Substitutions in an antibody Fv against a Bordetella carboxymuconolactone decarboxylase family protein

An asparagine on a target helix sits where CDR-H1 and CDR-H3 meet, touched by both loops. The target is a carboxymuconolactone decarboxylase family protein from an unclassified Bordetella, possibly just one domain of it. All structures and binding effects here are computed, not measured.

Target sequence: MNRGNSQPVLEAMRSEFPFLADATEAYALGDVWGRTVLDDRTRQIAAVAAFAAMGETGMMSVHAGYALNIGVPAEELKEAIYLVTVTSGFPPAIAASQALSKVIAQHAVTPGGKQK

Starting Fv: VH: QVQLQQSDAELVKPGASVKISCKASGYDFTDFAMHWAKQKPEQGLEWIGYISPALDSTKYNEKFKGKATLTADKSSSTAYMQLNSLTSEDSAVYFCKRSGEPHWGQGTTLTVSS VL: DIQMTQSPASLSVSVGETVTITCRASENIGLALAWYQQKQGKSPQLLVYAADDLVDGVPSRFSGSGSGTQYSLKINSLQSEDFGSYYCQHTESNPWTFGGGTRLEIK

A model of the two together, with the target as the first chain:
Amino acid sequence: MNRGNSQPVLEAMRSEFPFLADATEAYALGDVWGRTVLDDRTRQIAAVAAFAAMGETGMMSVHAGYALNIGVPAEELKEAIYLVTVTSGFPPAIAASQALSKVIAQHAVTPGGKQK
Amino acid sequence: QVQLQQSDAELVKPGASVKISCKASGYDFTDFAMHWAKQKPEQGLEWIGYISPALDSTKYNEKFKGKATLTADKSSSTAYMQLNSLTSEDSAVYFCKRSGEPHWGQGTTLTVSS
Amino acid sequence: DIQMTQSPASLSVSVGETVTITCRASENIGLALAWYQQKQGKSPQLLVYAADDLVDGVPSRFSGSGSGTQYSLKINSLQSEDFGSYYCQHTESNPWTFGGGTRLEIK
């Protein structure tokens, strides 16, 4: 999915924790995200739901951005957040909804990974 | 740098079809969907739809279903929009636009004239 | 479909004046609103996203505001390079619709 320097969490830690950034890229981005049994759409929606349920709105937002970039409709990401109310309750679903609203607004018209 | 280069202006007769191209460079073509928009002179913009090269899927504004067909060629990093059964109402400038950061093509002017 | 009603359709103003352009959405679109500037013969350029966030490099005399269904773009101390057309767009749901546009002319 993402193969460049558009992963902001990784870039923030690269200077101080170069090994961890490299290991994250190799394992998570290379080995896990490179599997093909799930298509890219299904994988990103599943990741959004999983991070939303954990209350990890930062990582949820990264994957929501990836999903929007490849053309997953915002409506489908909202539906994933609705499921979190059943699996985890309203507090994490509310936090996820607030974060997702910002991602949708930013990604429709703002940078997803371009550099100067 | 990201660039979207559209094909040249077209002058066509009513009833014909036309295929407008949008060649992408400066990024991984499969990382972003490609949107298309129509702008008639002195009027606002209309969103036509998008194609996802990664998902091999399209979404259309219902108004343009049947009029527009979106395709992409991953090997050439080029998106295409075919417009069918042209009428004078299809005369407009058409833009491609990448998802995410707003990179726009330069526009392709289509003139449908008898 | 969500309709965007933009006003005014045109406006003739002098350099140095303050201009406000408005858009009203037919449904709640939250912060999913952008503003574009388009010079004649050019593609649209994004000025504001998420209702009130300025794109880097856009002069601070531009500001966006609003939420829900009512939105405004304000240009303080208009400069000669600000003439052209302005459009709002919502990105809440398919189809993404635009306002009808505002043609800003220098008096």
């Amino acid at each position: 999915m993402n193969r460049g320097n558009s992963q902001p969490v990784l870039e923030a830690m690269r200077s101080e924790f170069p090994f961890l950034a490299d290991a994250t890229e190799a394992y998570a981005l290379g080995d896990v995200w490179g599997r093909t049994v799930l298509d890219d759409r299904t994988r990103q929606i599943a990741a959004v739901a999983a991070f939303a349920a954990m209350g990890e709105t930062g990582m949820m937002s990264v994957h929501a951005g990836y999903a929007l970039n490849i053309g997953v409709p915002a409506e489908e990401l909202k539906e994933a957040i609705y499921l979190v109310t059943v699996t985890s309750g309203f507090p994490p679903a509310i936090a996820a909804s607030q974060a997702l609203s910002k991602v949708i607004a930013q990604h429709a018209v703002t940078p997803g990974g371009k550099q100067k | 740098q990201v660039q979207l280069q559209q094909s040249d202006a077209e002058l066509v007769k009513p009833g014909a079809s036309v295929k407008i191209s949008c060649k992408a460079s400066g990024y991984d073509f499969t990382d972003f969907a490609m949107h298309w928009a129509k702008q008639k002179p002195e009027q606002g913009l209309e969103w036509i739809g998008y194609i996802s090269p990664a998902l091999d899927s399209t979404k259309y504004n219902e108004k343009f279903k049947g009029k527009a067909t979106l395709t992409a060629d991953k090997s050439s990093s080029t998106a295409y929009m075919q417009l069918n059964s042209l009428t004078s109402e299809d005369s407009a400038v058409y833009f491609c636009k990448r998802s995410g950061e707003p990179h726009w093509g330069q526009g392709t002017t289509l003139t449908v004239s008898s | 479909d969500i309709q965007m009603t933009q006003s005014p359709a045109s406006l003739s103003v002098s350099v140095g004046e303050t201009v406000t352009i408005t858009c009203r959405a037919s449904e709640n679109i939250g912060l999913a609103l952008a503003w574009y500037q388009q010079k004649q013969g050019k593609s649209p350029q994004l000025l504001v996203y998420a209702a009130d966030d300025l794109v880097d490099g856009v002069p601070s005399r531009f500001s966006g505001s609003g939420s829900g269904t009512q939105y405004s773009l304000k240009i303080n101390s208009l400069q000669s390079e600000d003439f052209g057309s302005y459009y709002c767009q919502h990105t809440e749901s398919n189809p993404w619709t635009f306002g009808g546009g505002t043609r800003l002319e220098i008096k």

Numbering runs sequentially along each chain. Antibody residues carry HC (heavy chain) or LC (light chain), and all others are the target's. The asparagine is Asn69, and the site also includes Ile70, Gly71 and a stretch around Ala108. Each variant is built on and compared with the baseline, meaning the best design so far.

1. Variant HC P102S is predicted to be affinity-preserving. The CDR-H3 proline rests against Val109 and Thr110, which serine only grazes. HC Gly100 loses its backbone hydrogen bond with His107, while HC Asp31 gains a salt bridge with Arg3, so the changes may offset each other. The starting design remains the baseline.

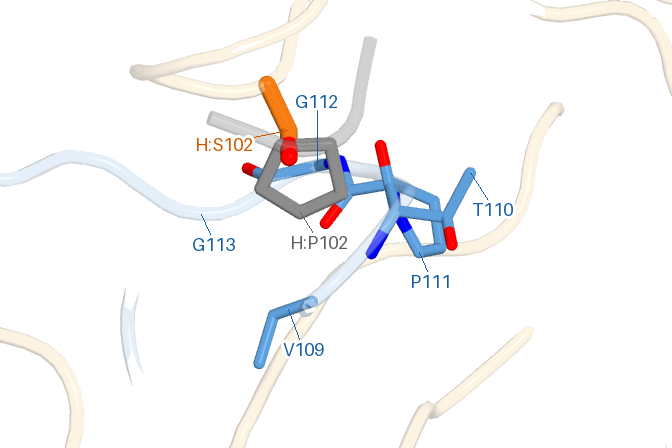
HC P102S near Val109, Thr110 and Pro111, with the old side chain gray, the new one orange and target residues blue. Only one of the repeated predictions is pictured each time, with dashes for its possible hydrogen bonds; only those that persist from model to model count as bonds in the text.

2. The HC G100N plus HC E101S variant should bind more tightly than the baseline. HC Asn100 keeps glycine's backbone bond with His107, packs against His107 and Asn69, and hydrogen-bonds to the latter. HC Ser101 gives up glutamate's packing on Pro111 and salt bridge with Lys114, which suggests these are dispensable. LC Ala50 also gains contact with Ala105. Neither substitution can be credited alone, and both carry forward.

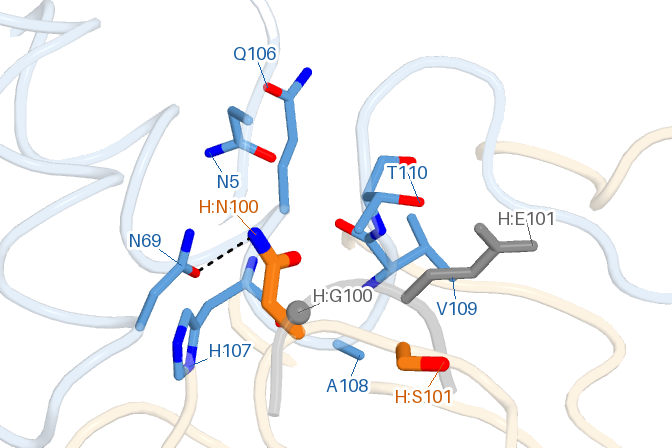
HC G100N and HC E101S with Asn69 and the stretch from Gln106 to Thr110.

3. With HC L55E, the Fv is expected to bind less tightly. This CDR-H2 leucine lies against Asp40, Arg41 and Ile70. Glutamate engages only Arg41, through packing, a salt bridge and a hydrogen bond to its backbone. The charge pairing apparently does not repay the lost hydrophobic contact with Ile70, and leucine stays.

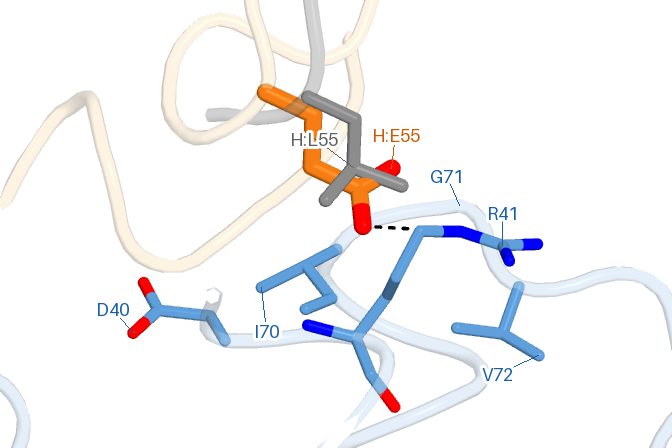
HC L55E beside Asp40, Arg41 and Ile70.

4. The prediction for HC N100F plus LC T91K is strongly affinity-reducing. Previously, HC Asn100 fits against Asn69 and His107, and LC Thr91 in CDR-L3 brushes Ile104 and Ala105. The variant cannot be placed reliably, so there are no new contacts to read. Either the bulky ring or a charge near nonpolar residues could be responsible. Both are dropped.

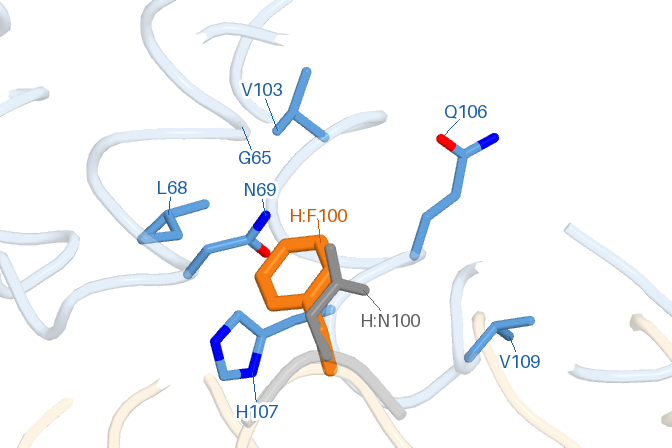
HC N100F among Leu68, Asn69, Gln106 and His107.

5. The HC N100M variant's predicted engagement with the target fades sharply. Again no trustworthy binding geometry emerges, this time from a single substitution. Methionine is longer than asparagine and lacks its amide, so crowding and the lost hydrogen bond to Asn69 are both possible causes. The baseline is unchanged.

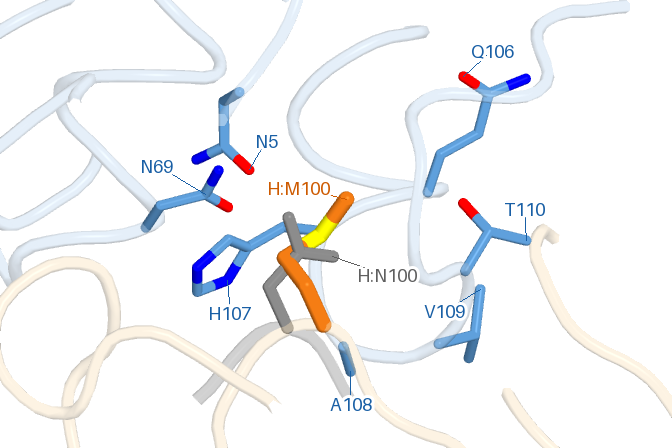
HC N100M near Asn69, Gln106 and His107.

6. Variant HC N100A is predicted to be affinity-enhancing. Alanine retains the backbone bond with His107 but sheds asparagine's side-chain contacts, and LC Ala32 loses contact with Ala105. Contacts alone do not explain the gain. The amide seems unnecessary, however, and limited room at this position would also fit the methionine and phenylalanine results. This becomes the baseline.

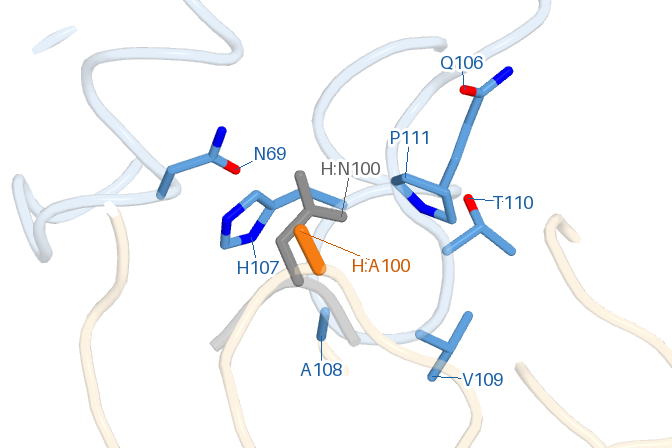
HC N100A with Asn69, His107 and Ala108.

7. The HC S101W plus LC A32F variant should bind far less tightly than the baseline. Both original residues touch the target only lightly. The tryptophan reaches Gln115, and the CDR-L1 phenylalanine presses on the target's Ser101, Ile104 and Ala105. The Fv shifts, losing the HC Asp31 salt bridge with Arg3, the HC Lys97 hydrogen bond to the Ala108 backbone and the LC Ala50 contact with Ala105. Added bulk at either site may displace it, and neither substitution is kept.

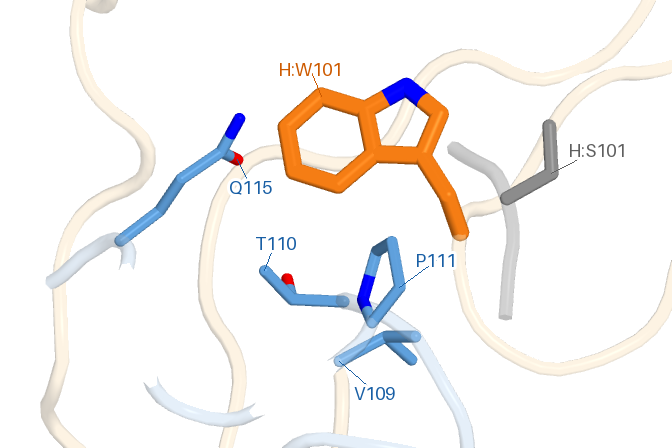
HC S101W near Val109, Thr110, Pro111 and Gln115.

8. With HC S52D, binding is expected to be much weaker. This CDR-H2 serine hydrogen-bonds to the backbone of Ile70, while the aspartate variant gives no dependable model of the complex. A hydroxyl can donate to a backbone carbonyl and a carboxylate cannot, which may be the problem. Serine stays.

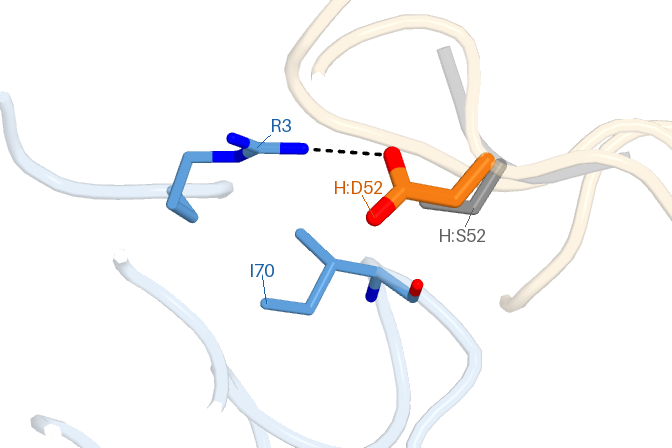
HC S52D with Arg3 and Ile70.

9. The prediction for HC S99W is affinity-neutral. In CDR-H3, serine hydrogen-bonds to the Asn69 backbone. Tryptophan packs against Leu68, Asn69, His107 and Ala108, and hydrogen-bonds to Asn69 and the Leu68 backbone. HC Ala100 also settles against His107. There seems to be room for a ring, though the contacts do not show why it brings no gain. The baseline holds.

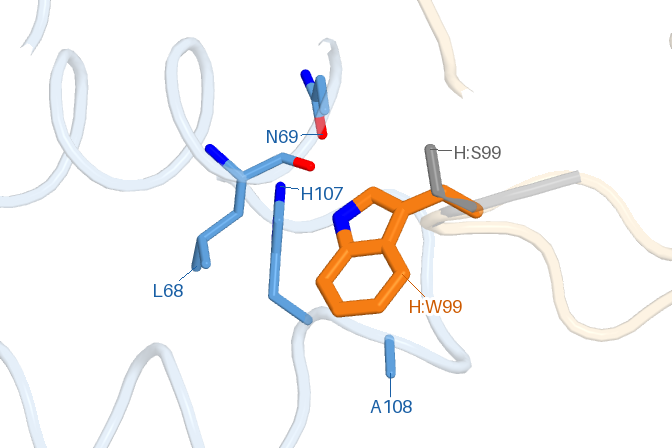
HC S99W among Leu68, Asn69, His107 and Ala108.

10. The HC S52I variant's engagement with the target likely drops steeply. Its position on the target is too uncertain to interpret. Isoleucine adds branched bulk and removes the hydroxyl that bonds to the Ile70 backbone, so charge is probably not the only difficulty here. It is not carried forward.

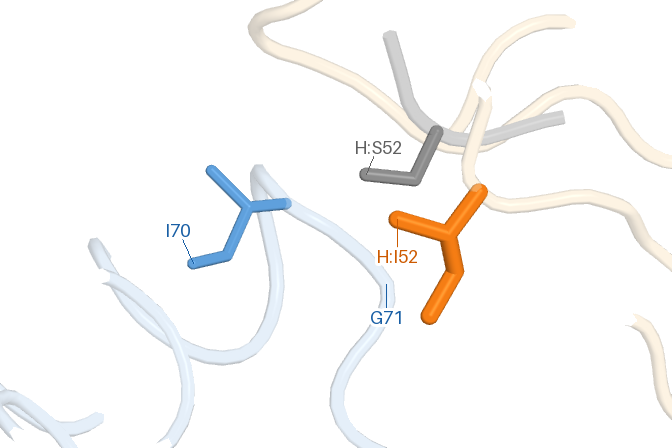
HC S52I beside Ile70 and Gly71.

11. Variant HC S52E is predicted to be strongly affinity-lowering. It also lacks a reliable bound arrangement. Aspartate, isoleucine and glutamate are all larger than serine and cannot donate its hydrogen bond, suggesting that the spot beside Ile70 needs a small donor. Serine stays again.

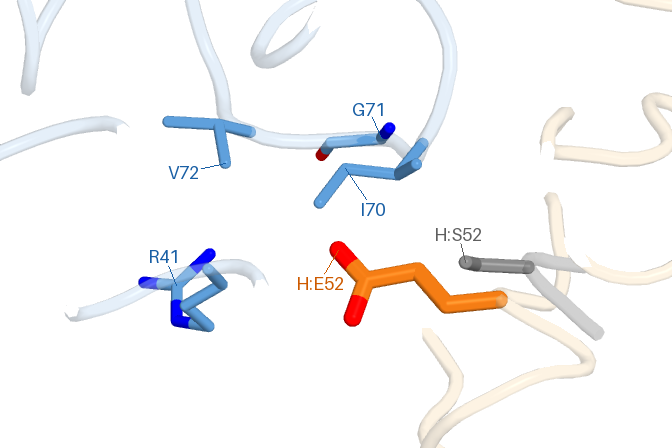
HC S52E near Arg41, Ile70 and Gly71.

12. The HC L55I variant should bind less tightly than the baseline. Isoleucine only skims Arg41, Ile70 and Gly71, losing leucine's close fit. New contacts from HC Ala100 to His107 and an LC Asp53 salt bridge with Lys116 do not compensate. Isoleucine branches nearer the backbone, so shape appears to matter as well as hydrophobicity. Leucine is retained.

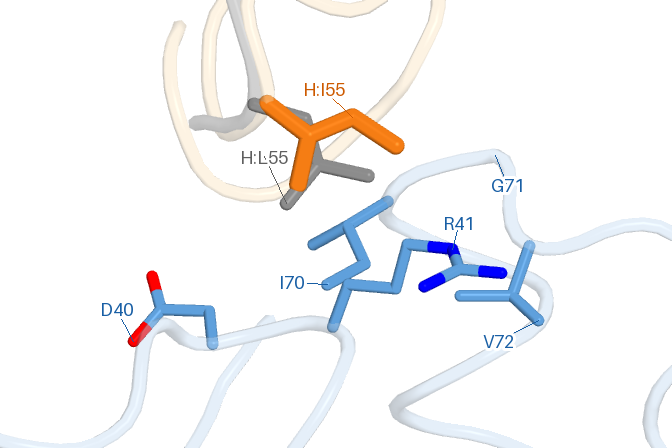
HC L55I with Asp40, Arg41, Ile70 and Gly71.

13. With HC F32G, the Fv is expected to bind far less tightly. The CDR-H1 phenylalanine packs against Asn69, which glycine hardly reaches. Contacts appear elsewhere, from HC Asp31 to Asn69, LC Asp53 to Lys116 and LC Trp96 to His107. The ring seems worth more than these, and glycine may also loosen the loop. Phenylalanine stays.

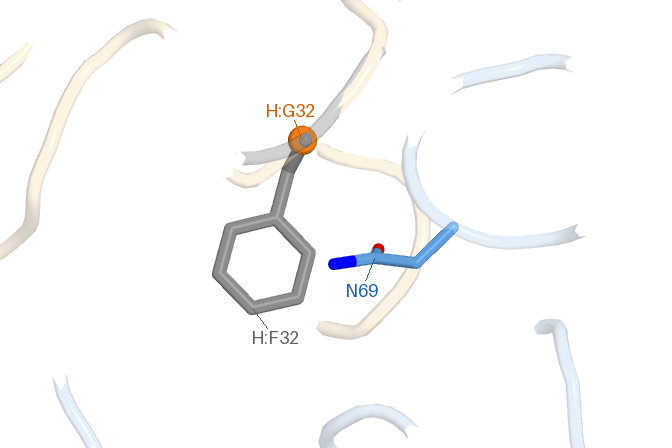
HC F32G next to Asn69.

14. The prediction for HC S99F is affinity-enhancing. Phenylalanine trades serine's hydrogen bond to the Asn69 backbone for packing against Leu68, Asn69, His107 and Ala108. LC Ala32 gains contact with Ile104, while HC Ala100 loses its backbone bond with His107. Tryptophan reaches the same residues without a gain, so the smaller ring may fit more comfortably. This is the new baseline.

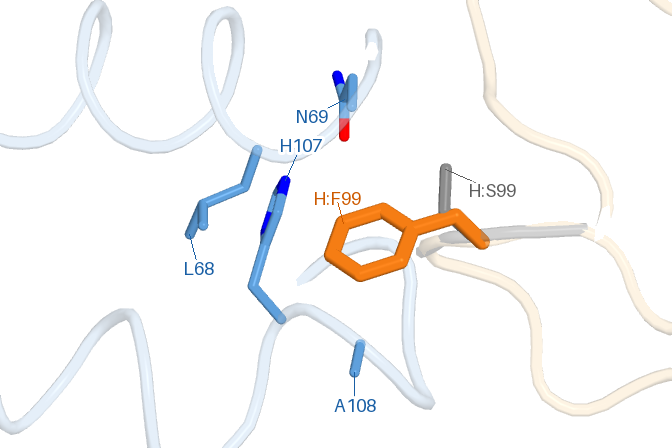
HC S99F among Leu68, Asn69, His107 and Ala108.

15. The HC A33S variant's engagement with the target likely remains steady. Both residues make the same backbone-to-backbone hydrogen bond with Asn69. That CDR-H1 interaction needs no side-chain atoms, and the added hydroxyl finds no target partner. The baseline keeps alanine.

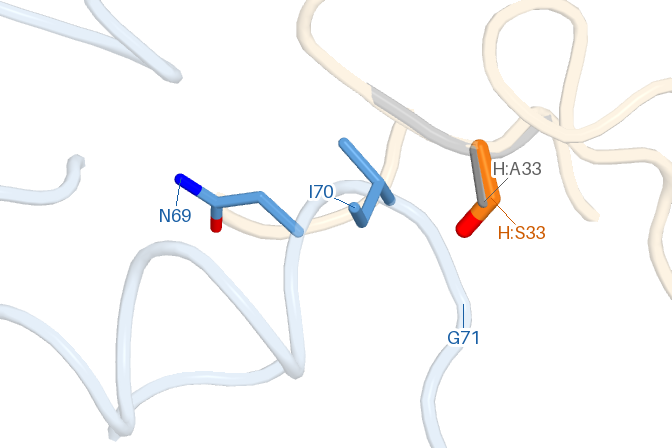
HC A33S near Asn69, Ile70 and Gly71.

16. Variant HC F99N is predicted to be affinity-lowering. Asparagine hydrogen-bonds to the Leu68 backbone but gives up the ring's packing. LC Tyr49 gains contact with Val109, and LC Ala32 loses Ile104. Filling this space snugly seems more valuable than making a polar contact, so phenylalanine stays.

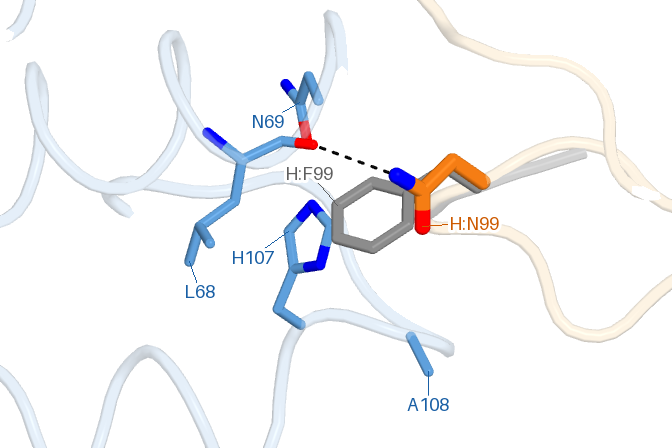
HC F99N among Leu68, Asn69, His107 and Ala108.

The best design overall is variant 14, carrying HC S99F, HC G100A and HC E101S. It is predicted to bind far better than the start, with a confidently modelled interface.

Final Fv: VH: QVQLQQSDAELVKPGASVKISCKASGYDFTDFAMHWAKQKPEQGLEWIGYISPALDSTKYNEKFKGKATLTADKSSSTAYMQLNSLTSEDSAVYFCKRFASPHWGQGTTLTVSS VL: DIQMTQSPASLSVSVGETVTITCRASENIGLALAWYQQKQGKSPQLLVYAADDLVDGVPSRFSGSGSGTQYSLKINSLQSEDFGSYYCQHTESNPWTFGGGTRLEIK

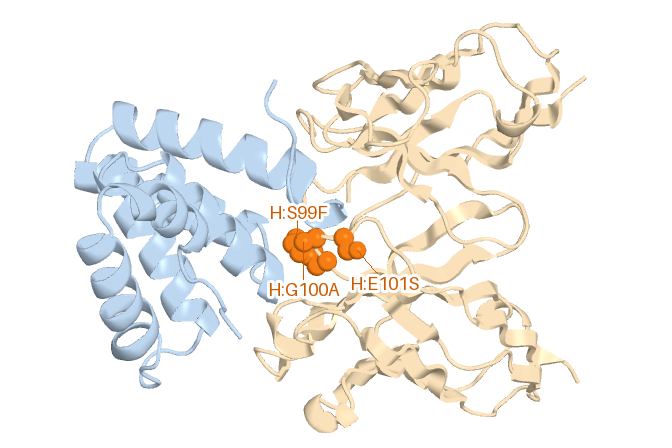
The whole final complex, with the target pale blue, the Fv pale orange and side chains that differ from the start shown as orange spheres.

For this target, the predictions favor close packing around Asn69: an aromatic ring at HC 32, and phenylalanine at HC 99 to reach Leu68, His107 and Ala108 as well. HC 100 does best with alanine, which in the final model packs on His107 and makes a backbone bond with Ala108. HC 33 bonds through its backbone and accepts alanine or serine. Beside Ile70, the preference is for a small hydrogen-bond donor, serine, at HC 52 and for leucine at HC 55.

Other modelled contacts are never varied alone, including HC Tyr50 with Gly71, HC Lys97 and LC Trp96 with Ala108, and the salt bridges from HC Asp31 to Arg3 and LC Glu92 to Lys78. The predictions argue against long or bulky side chains at HC 100, larger or acidic ones at HC 52, removing the ring at HC 32, enlarging HC 101 and LC 32 together, and trading snug packing at HC 55 or HC 99 for polar contacts.